The target is a secreted protein from Enterobacterales.

Target sequence: MKLKKYLFAMGCLLIAGPSLAGQAHVCHSQPVTNTAANAALTDKTVFNCGENLSGTIPELASKGWKIVQQTDQADMSNPARTYAQLIIQKD

Starting minibinder: GPLRLRPRPGYISVYFNVGGEPQEFLMFEEDVATPAARRNFERYLMREYRQEHGDDPADLREFRRLVRAAIREAREIFRRQRARRRAA

Computed backbone of the complex, before any changes:
């Protein structure tokens, strides 16, 4: 009887069980009018990252999140306004 | 003031007035995808509103009411957009 072929298939599935994968989120701020006195991204800018996660960049960092990407986005409803987008990651 | 939603690819622009002050915010599909996301989004918007406009109880009640109405309407809009994407 040759059982070795079946053991390899089962072993591959079992190895996938433990995951240490990090978490990642896309976050958005609300738009502000871009002027010299008004910026879309400051330490006071509050981001919504979904579900149970929101905060300023300092608050997110204090929870262990790293900012892996930041972009400025135009508000299509009012192009004089911009909002910030983050991608955040935690190991 | 009357609640107005303007759908865009990937988000909705929301407009209404509270206490004579115009309110405008963006609502992304993920902001309202689950019950937990919707509760978090309301809390986030209430935090933003209080920071900008203060804590008048009547204004807070009206803002929350309009936010909840906007979330209800937006969920239907996003559902239709998802259906169109699947059909394409």

All structures and outcomes here are computed predictions, not laboratory measurements.

## Round 1: Arg47

Would p.Arg47Glu leave the binder holding the target any differently from the starting design? No, predicted binding is essentially the same, and the start remains the parent sequence, the best design so far. In helix 2, Arg47 rests on target Val46 and forms a salt bridge with target Glu59. Glutamate keeps neither contact, so the contacts do not explain the tie.

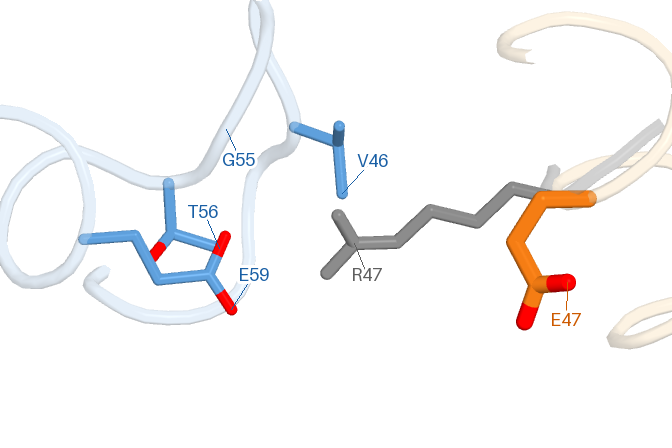
The p.Arg47Glu substitution, with the old side chain gray, the new one orange, and target residues, including Val46 and Glu59, blue. The close-ups each come from a single predicted structure, whose polar contacts are dashed; a bond that most other predictions lack is treated as absent in the text.

## Round 2: Arg43

Does p.Arg43Met enhance affinity over the parent sequence? Yes, predicted affinity rises, and the substitution is kept. Arg43, in helix 2, hydrogen-bonds to target Asn52, whereas methionine finds no lasting partner. That bond appears dispensable, though the source of the gain is unclear.

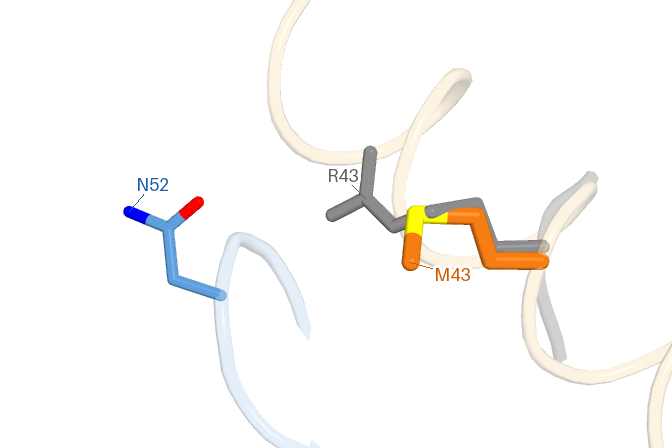
The p.Arg43Met substitution beside target Asn52.

## Round 3: Leu45

Would p.Leu45Thr help or hurt the interaction? It is predicted to hurt, so leucine stays. Leu45 grazes target Gln30, and threonine loses that touch. Being branched near the backbone, threonine may also suit helix 2 less well.

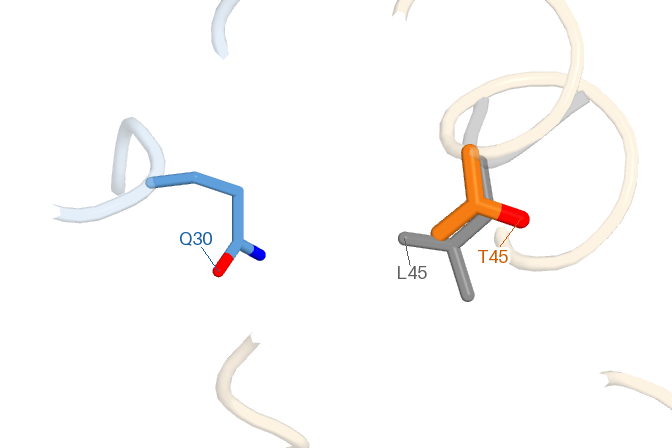
The p.Leu45Thr substitution with target Gln30.

## Round 4: Asn40

Imagine the parent sequence altered only by p.Asn40Ser. How would its affinity compare? It is predicted to be far lower, and asparagine stays. From helix 2, Asn40 hydrogen-bonds to target Asn48 and lies against target Glu51 and Asn52. The variant cannot be placed reliably on the target, perhaps because serine is too short to reach these partners.

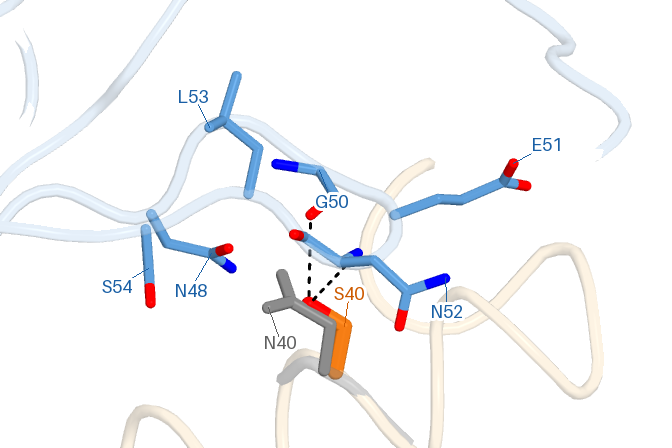
The p.Asn40Ser substitution among target Asn48, Glu51 and Asn52.

## Round 5: Tyr44

Would p.Tyr44Phe change how tightly the binder holds? Yes, modelled binding is stronger, and phenylalanine joins the parent sequence. This helix 2 ring still covers target Gln30, Val46, Phe47 and Asn48, but gives up the hydrogen bond to the Val46 backbone. Binder Ala36 now meets target Glu51, and binder Leu45 settles against target Gln30, suggesting that the helix seats better without the hydroxyl.

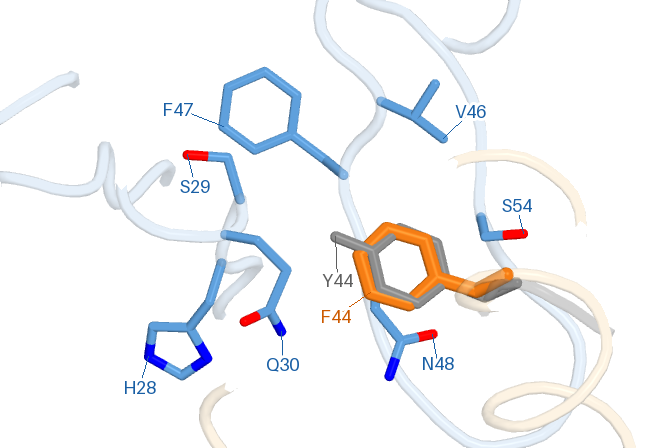
The p.Tyr44Phe substitution with target Gln30, Val46, Phe47 and Asn48.

## Round 6: Glu24 and Leu26

Does a variant carrying p.Glu24Asp and p.Leu26Ser show enhanced affinity? No, computed affinity is greatly diminished, and neither is kept. In strand 3, Glu24 sits near the like-charged target Asp75 but bonds to target Ser77 and pairs with target Arg81. Leu26 leans on target Pro31 and Tyr83, its backbone bonded to target Gln30. The shorter side chains yield no dependable arrangement of the complex, and either could be responsible.

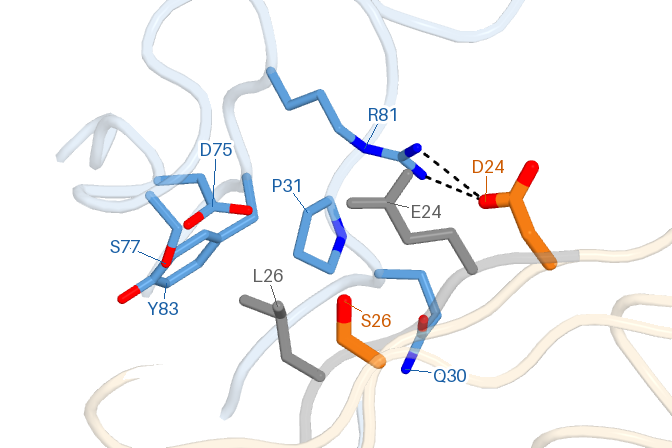
The p.Glu24Asp and p.Leu26Ser substitutions with target Pro31, Ser77, Arg81 and Tyr83.

## Round 7: Tyr15

Is p.Tyr15Asn a help or a hindrance? It is a severe hindrance in the prediction, so tyrosine stays. The hydrogen bond from Tyr15, in strand 2, to target Ser77 disappears, and binder Arg8 and Glu24 lose their contacts with that serine too. The large ring may organize this corner of the interface.

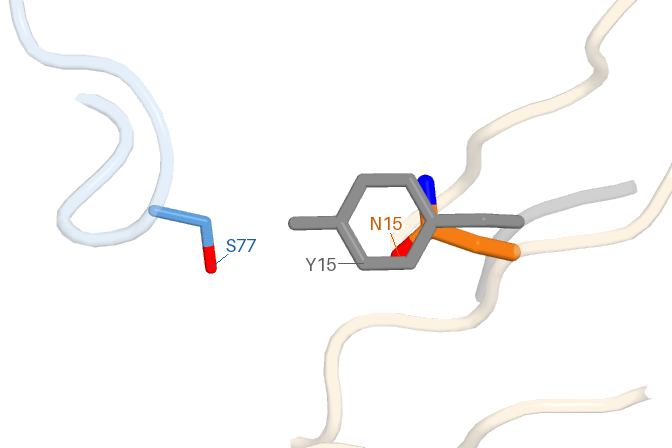
The p.Tyr15Asn substitution near target Ser77.

## Round 8: Phe28

Suppose p.Phe28Leu is the only difference from the parent sequence. Where would affinity land? It is expected to be much lower, so phenylalanine remains. Phe28, in strand 3, nestles against target His28 and Tyr83, while the leucine variant has no trustworthy placement. Those target rings probably prefer a broad, flat aromatic partner.

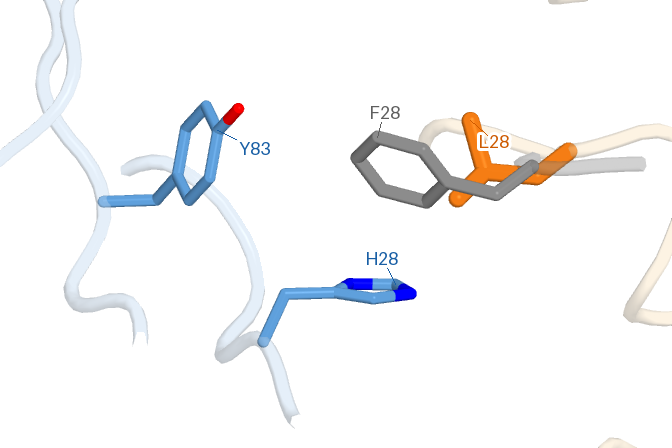
The p.Phe28Leu substitution with target His28 and Tyr83.

## Round 9: Tyr49

Would p.Tyr49Phe make any difference to binding? Yes, predicted binding is weaker, and the substitution is dropped. Neither ring at this helix 2 position touches the target consistently, so the contacts offer no explanation.

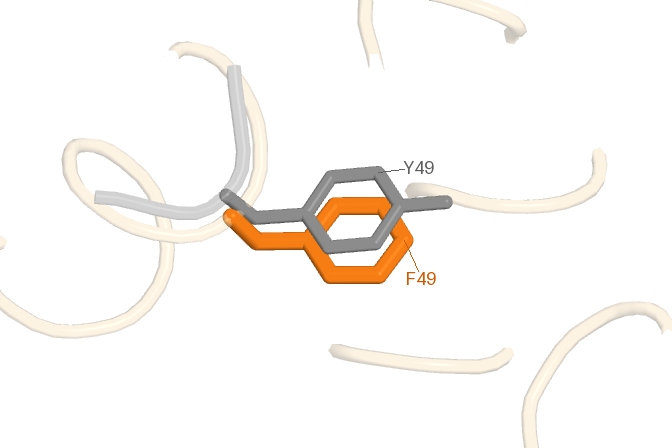
The p.Tyr49Phe substitution, with no target residue close enough to draw.

## Round 10: Phe41

Does p.Phe41His improve on the affinity of the parent sequence? No, predicted affinity falls sharply, and histidine is set aside. Phe41, in helix 2, only brushes target Gln30 and Asn48. Histidine hydrogen-bonds to that asparagine, and other binder residues gain contacts with target His28 and Gln30. The loss goes unexplained, showing that added contacts need not improve a design.

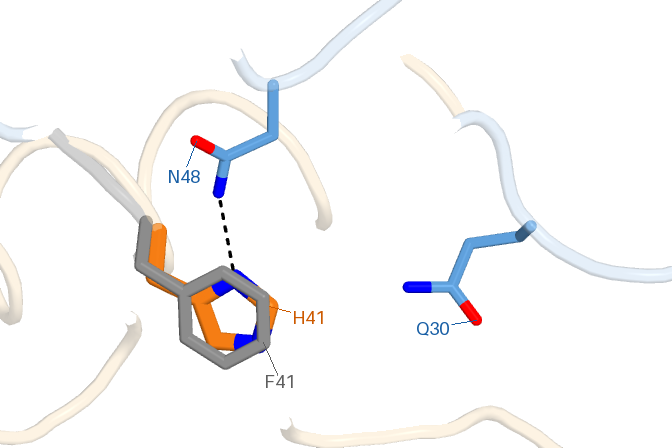
The p.Phe41His substitution beside target Gln30 and Asn48.

## Round 11: Pro9

Would p.Pro9Ala help or hurt? It hurts the modelled interaction, so proline stays. Pro9 sits in a loop against target Met76, a contact alanine fails to maintain. Proline's ring plausibly supplies both nonpolar surface and loop stiffness.

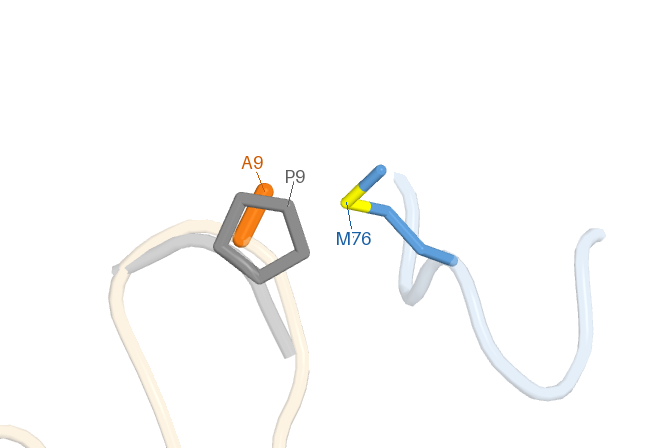
The p.Pro9Ala substitution near target Met76.

## Round 12: Arg47

Picture the parent sequence with just p.Arg47Leu added. How would it compare? Its computed affinity is far lower, and arginine remains. Arg47 contacts target Val46 and Glu59, whereas leucine leaves the binder's position uncertain. Leucine cannot form the salt bridge, but that is at most a partial explanation, since round 1 loses it harmlessly in a different parent sequence.

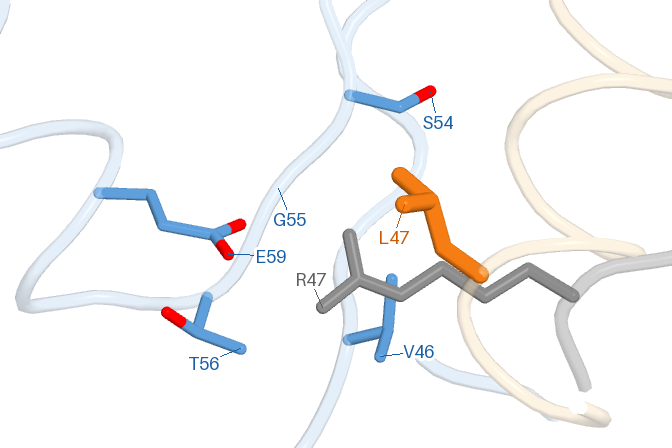
The p.Arg47Leu substitution with target Val46 and Glu59.

## Round 13: Glu48

Would p.Glu48Asn alter the binder's grip? Yes, it is predicted to tighten, and asparagine is carried forward. Both side chains merely skim target Gln30 and Val46 from helix 2. However, binder Phe44 now reaches target Ser29, and binder Gln51 hydrogen-bonds to the backbone of target Lys44, so the benefit may be indirect.

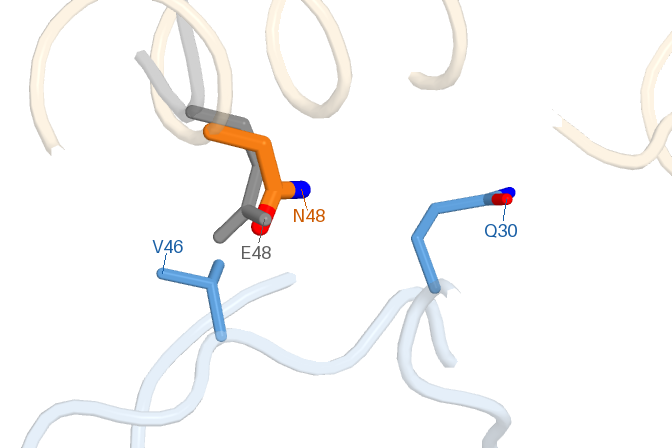
The binder's p.Glu48Asn substitution near target Gln30 and Val46.

## Round 14: Phe41

Does the p.Phe41Gln variant show enhanced affinity? Yes, modelled affinity is enhanced, and this becomes the parent sequence. Glutamine replaces phenylalanine's glancing contacts with a hydrogen bond to target Asn48, while binder Asp31 switches from that residue to target His28. Histidine also bonds to target Asn48 yet fares badly, so glutamine's flexibility, or the intervening substitution at binder position 48, may matter.

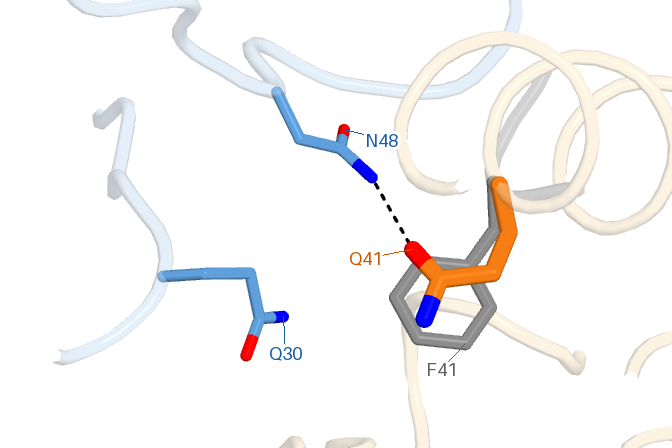
The p.Phe41Gln substitution beside target Gln30 and Asn48.

## Round 15: Arg47

Would p.Arg47Glu help or hurt in the current parent sequence? It is predicted to hurt greatly, so arginine stays. Glutamate keeps the contact with target Val46 but loses the salt bridge to target Glu59, whose charge it shares. The same substitution is neutral in round 1, suggesting that arginine's value depends on the surrounding sequence.

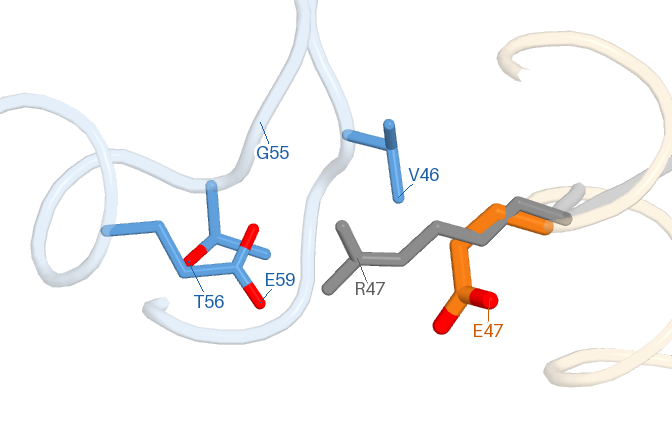
The p.Arg47Glu substitution with target Val46 and Glu59.

## Round 16: Glu24 and Phe44

Imagine making p.Glu24Arg and p.Phe44Gln together. How would affinity compare? It is much lower in the prediction, and both are discarded. Arg24 puts a positive charge beside target Arg81. Gln44 retains target Val46 and bonds to target Ser54, but loses the ring's contacts with target Ser29, Gln30, Phe47 and Asn48. Repulsion and lost packing may both contribute, and this round cannot separate them.

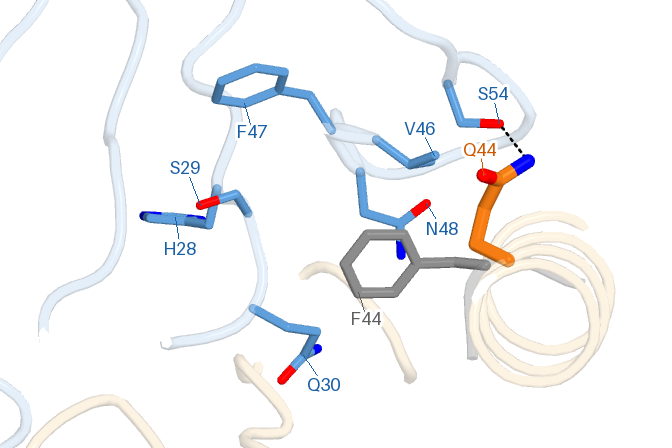
The p.Phe44Gln substitution among target Gln30, Val46, Phe47 and Ser54.

## Round 17: Tyr11 and Phe25

Would p.Tyr11Gln with p.Phe25Leu change binding? Yes, it is predicted to strengthen, and both are kept. In strand 2, Gln11 gives up tyrosine's hydrogen bonds to target Asp75 and Ser77. In strand 3, Leu25 grazes target Gln30 just as phenylalanine does. Elsewhere, binder Glu24 gains a hydrogen bond to target Asn78, and binder Asn48 settles on target Gln30. The interface may be readjusting, but neither substitution can be credited alone.

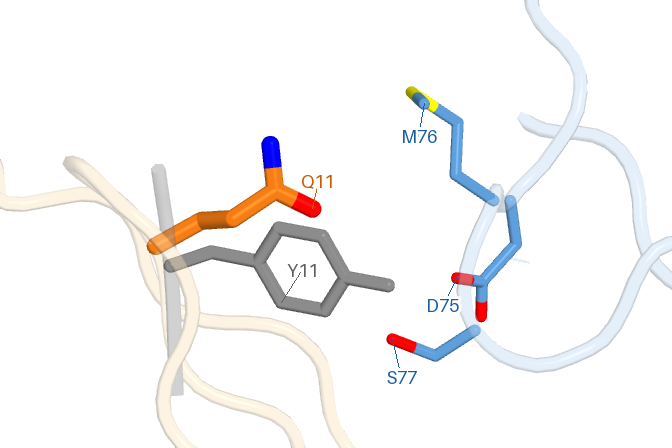
The p.Tyr11Gln substitution with target Asp75, Met76 and Ser77.

## What the predictions favor

The best design carries p.Tyr11Gln, p.Phe25Leu, p.Phe41Gln, p.Arg43Met, p.Tyr44Phe and p.Glu48Asn, and is predicted to bind far better than the start.

Final sequence: GPLRLRPRPGQISVYFNVGGEPQELLMFEEDVATPAARRNQEMFLMRNYRQEHGDDPADLREFRRLVRAAIREAREIFRRQRARRRAA

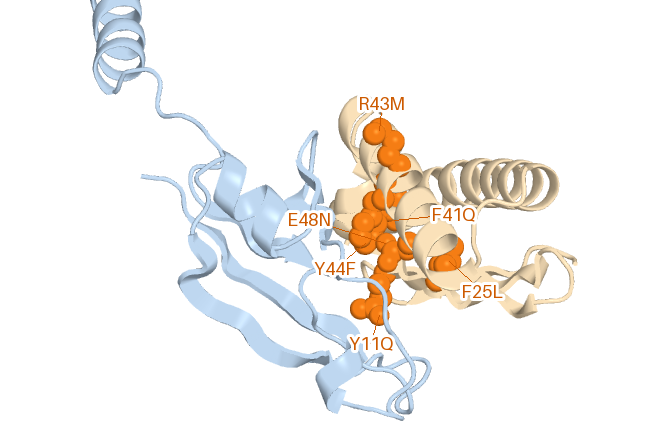
The final complex, with the target pale blue, the binder pale orange, and side chains that differ from the start as orange spheres.

So what does this target want? Along the binder's helix 2, the predictions favor phenylalanine at 44 against the target surface around Val46 and Phe47, with the amides Asn40 and Gln41 hydrogen-bonding to target Asn48. They also favor leucine at 45 and, in the later designs, arginine at 47 opposite target Glu59. Binder Met43, Asn48 and Tyr49 are preferred despite little or no direct contact.

On the binder's strands and loops, they favor aromatic Phe28 against target His28 and Tyr83, Tyr15 near target Ser77, and Pro9 near target Met76. Acidic Glu24 and nonpolar Leu26 look worth keeping, although they are changed only in paired substitutions.

The predictions argue against shortening binder Asn40, removing the rings at 9, 15 or 28, placing histidine at 41, or assuming that a substitution tolerated in one parent sequence will be tolerated in another.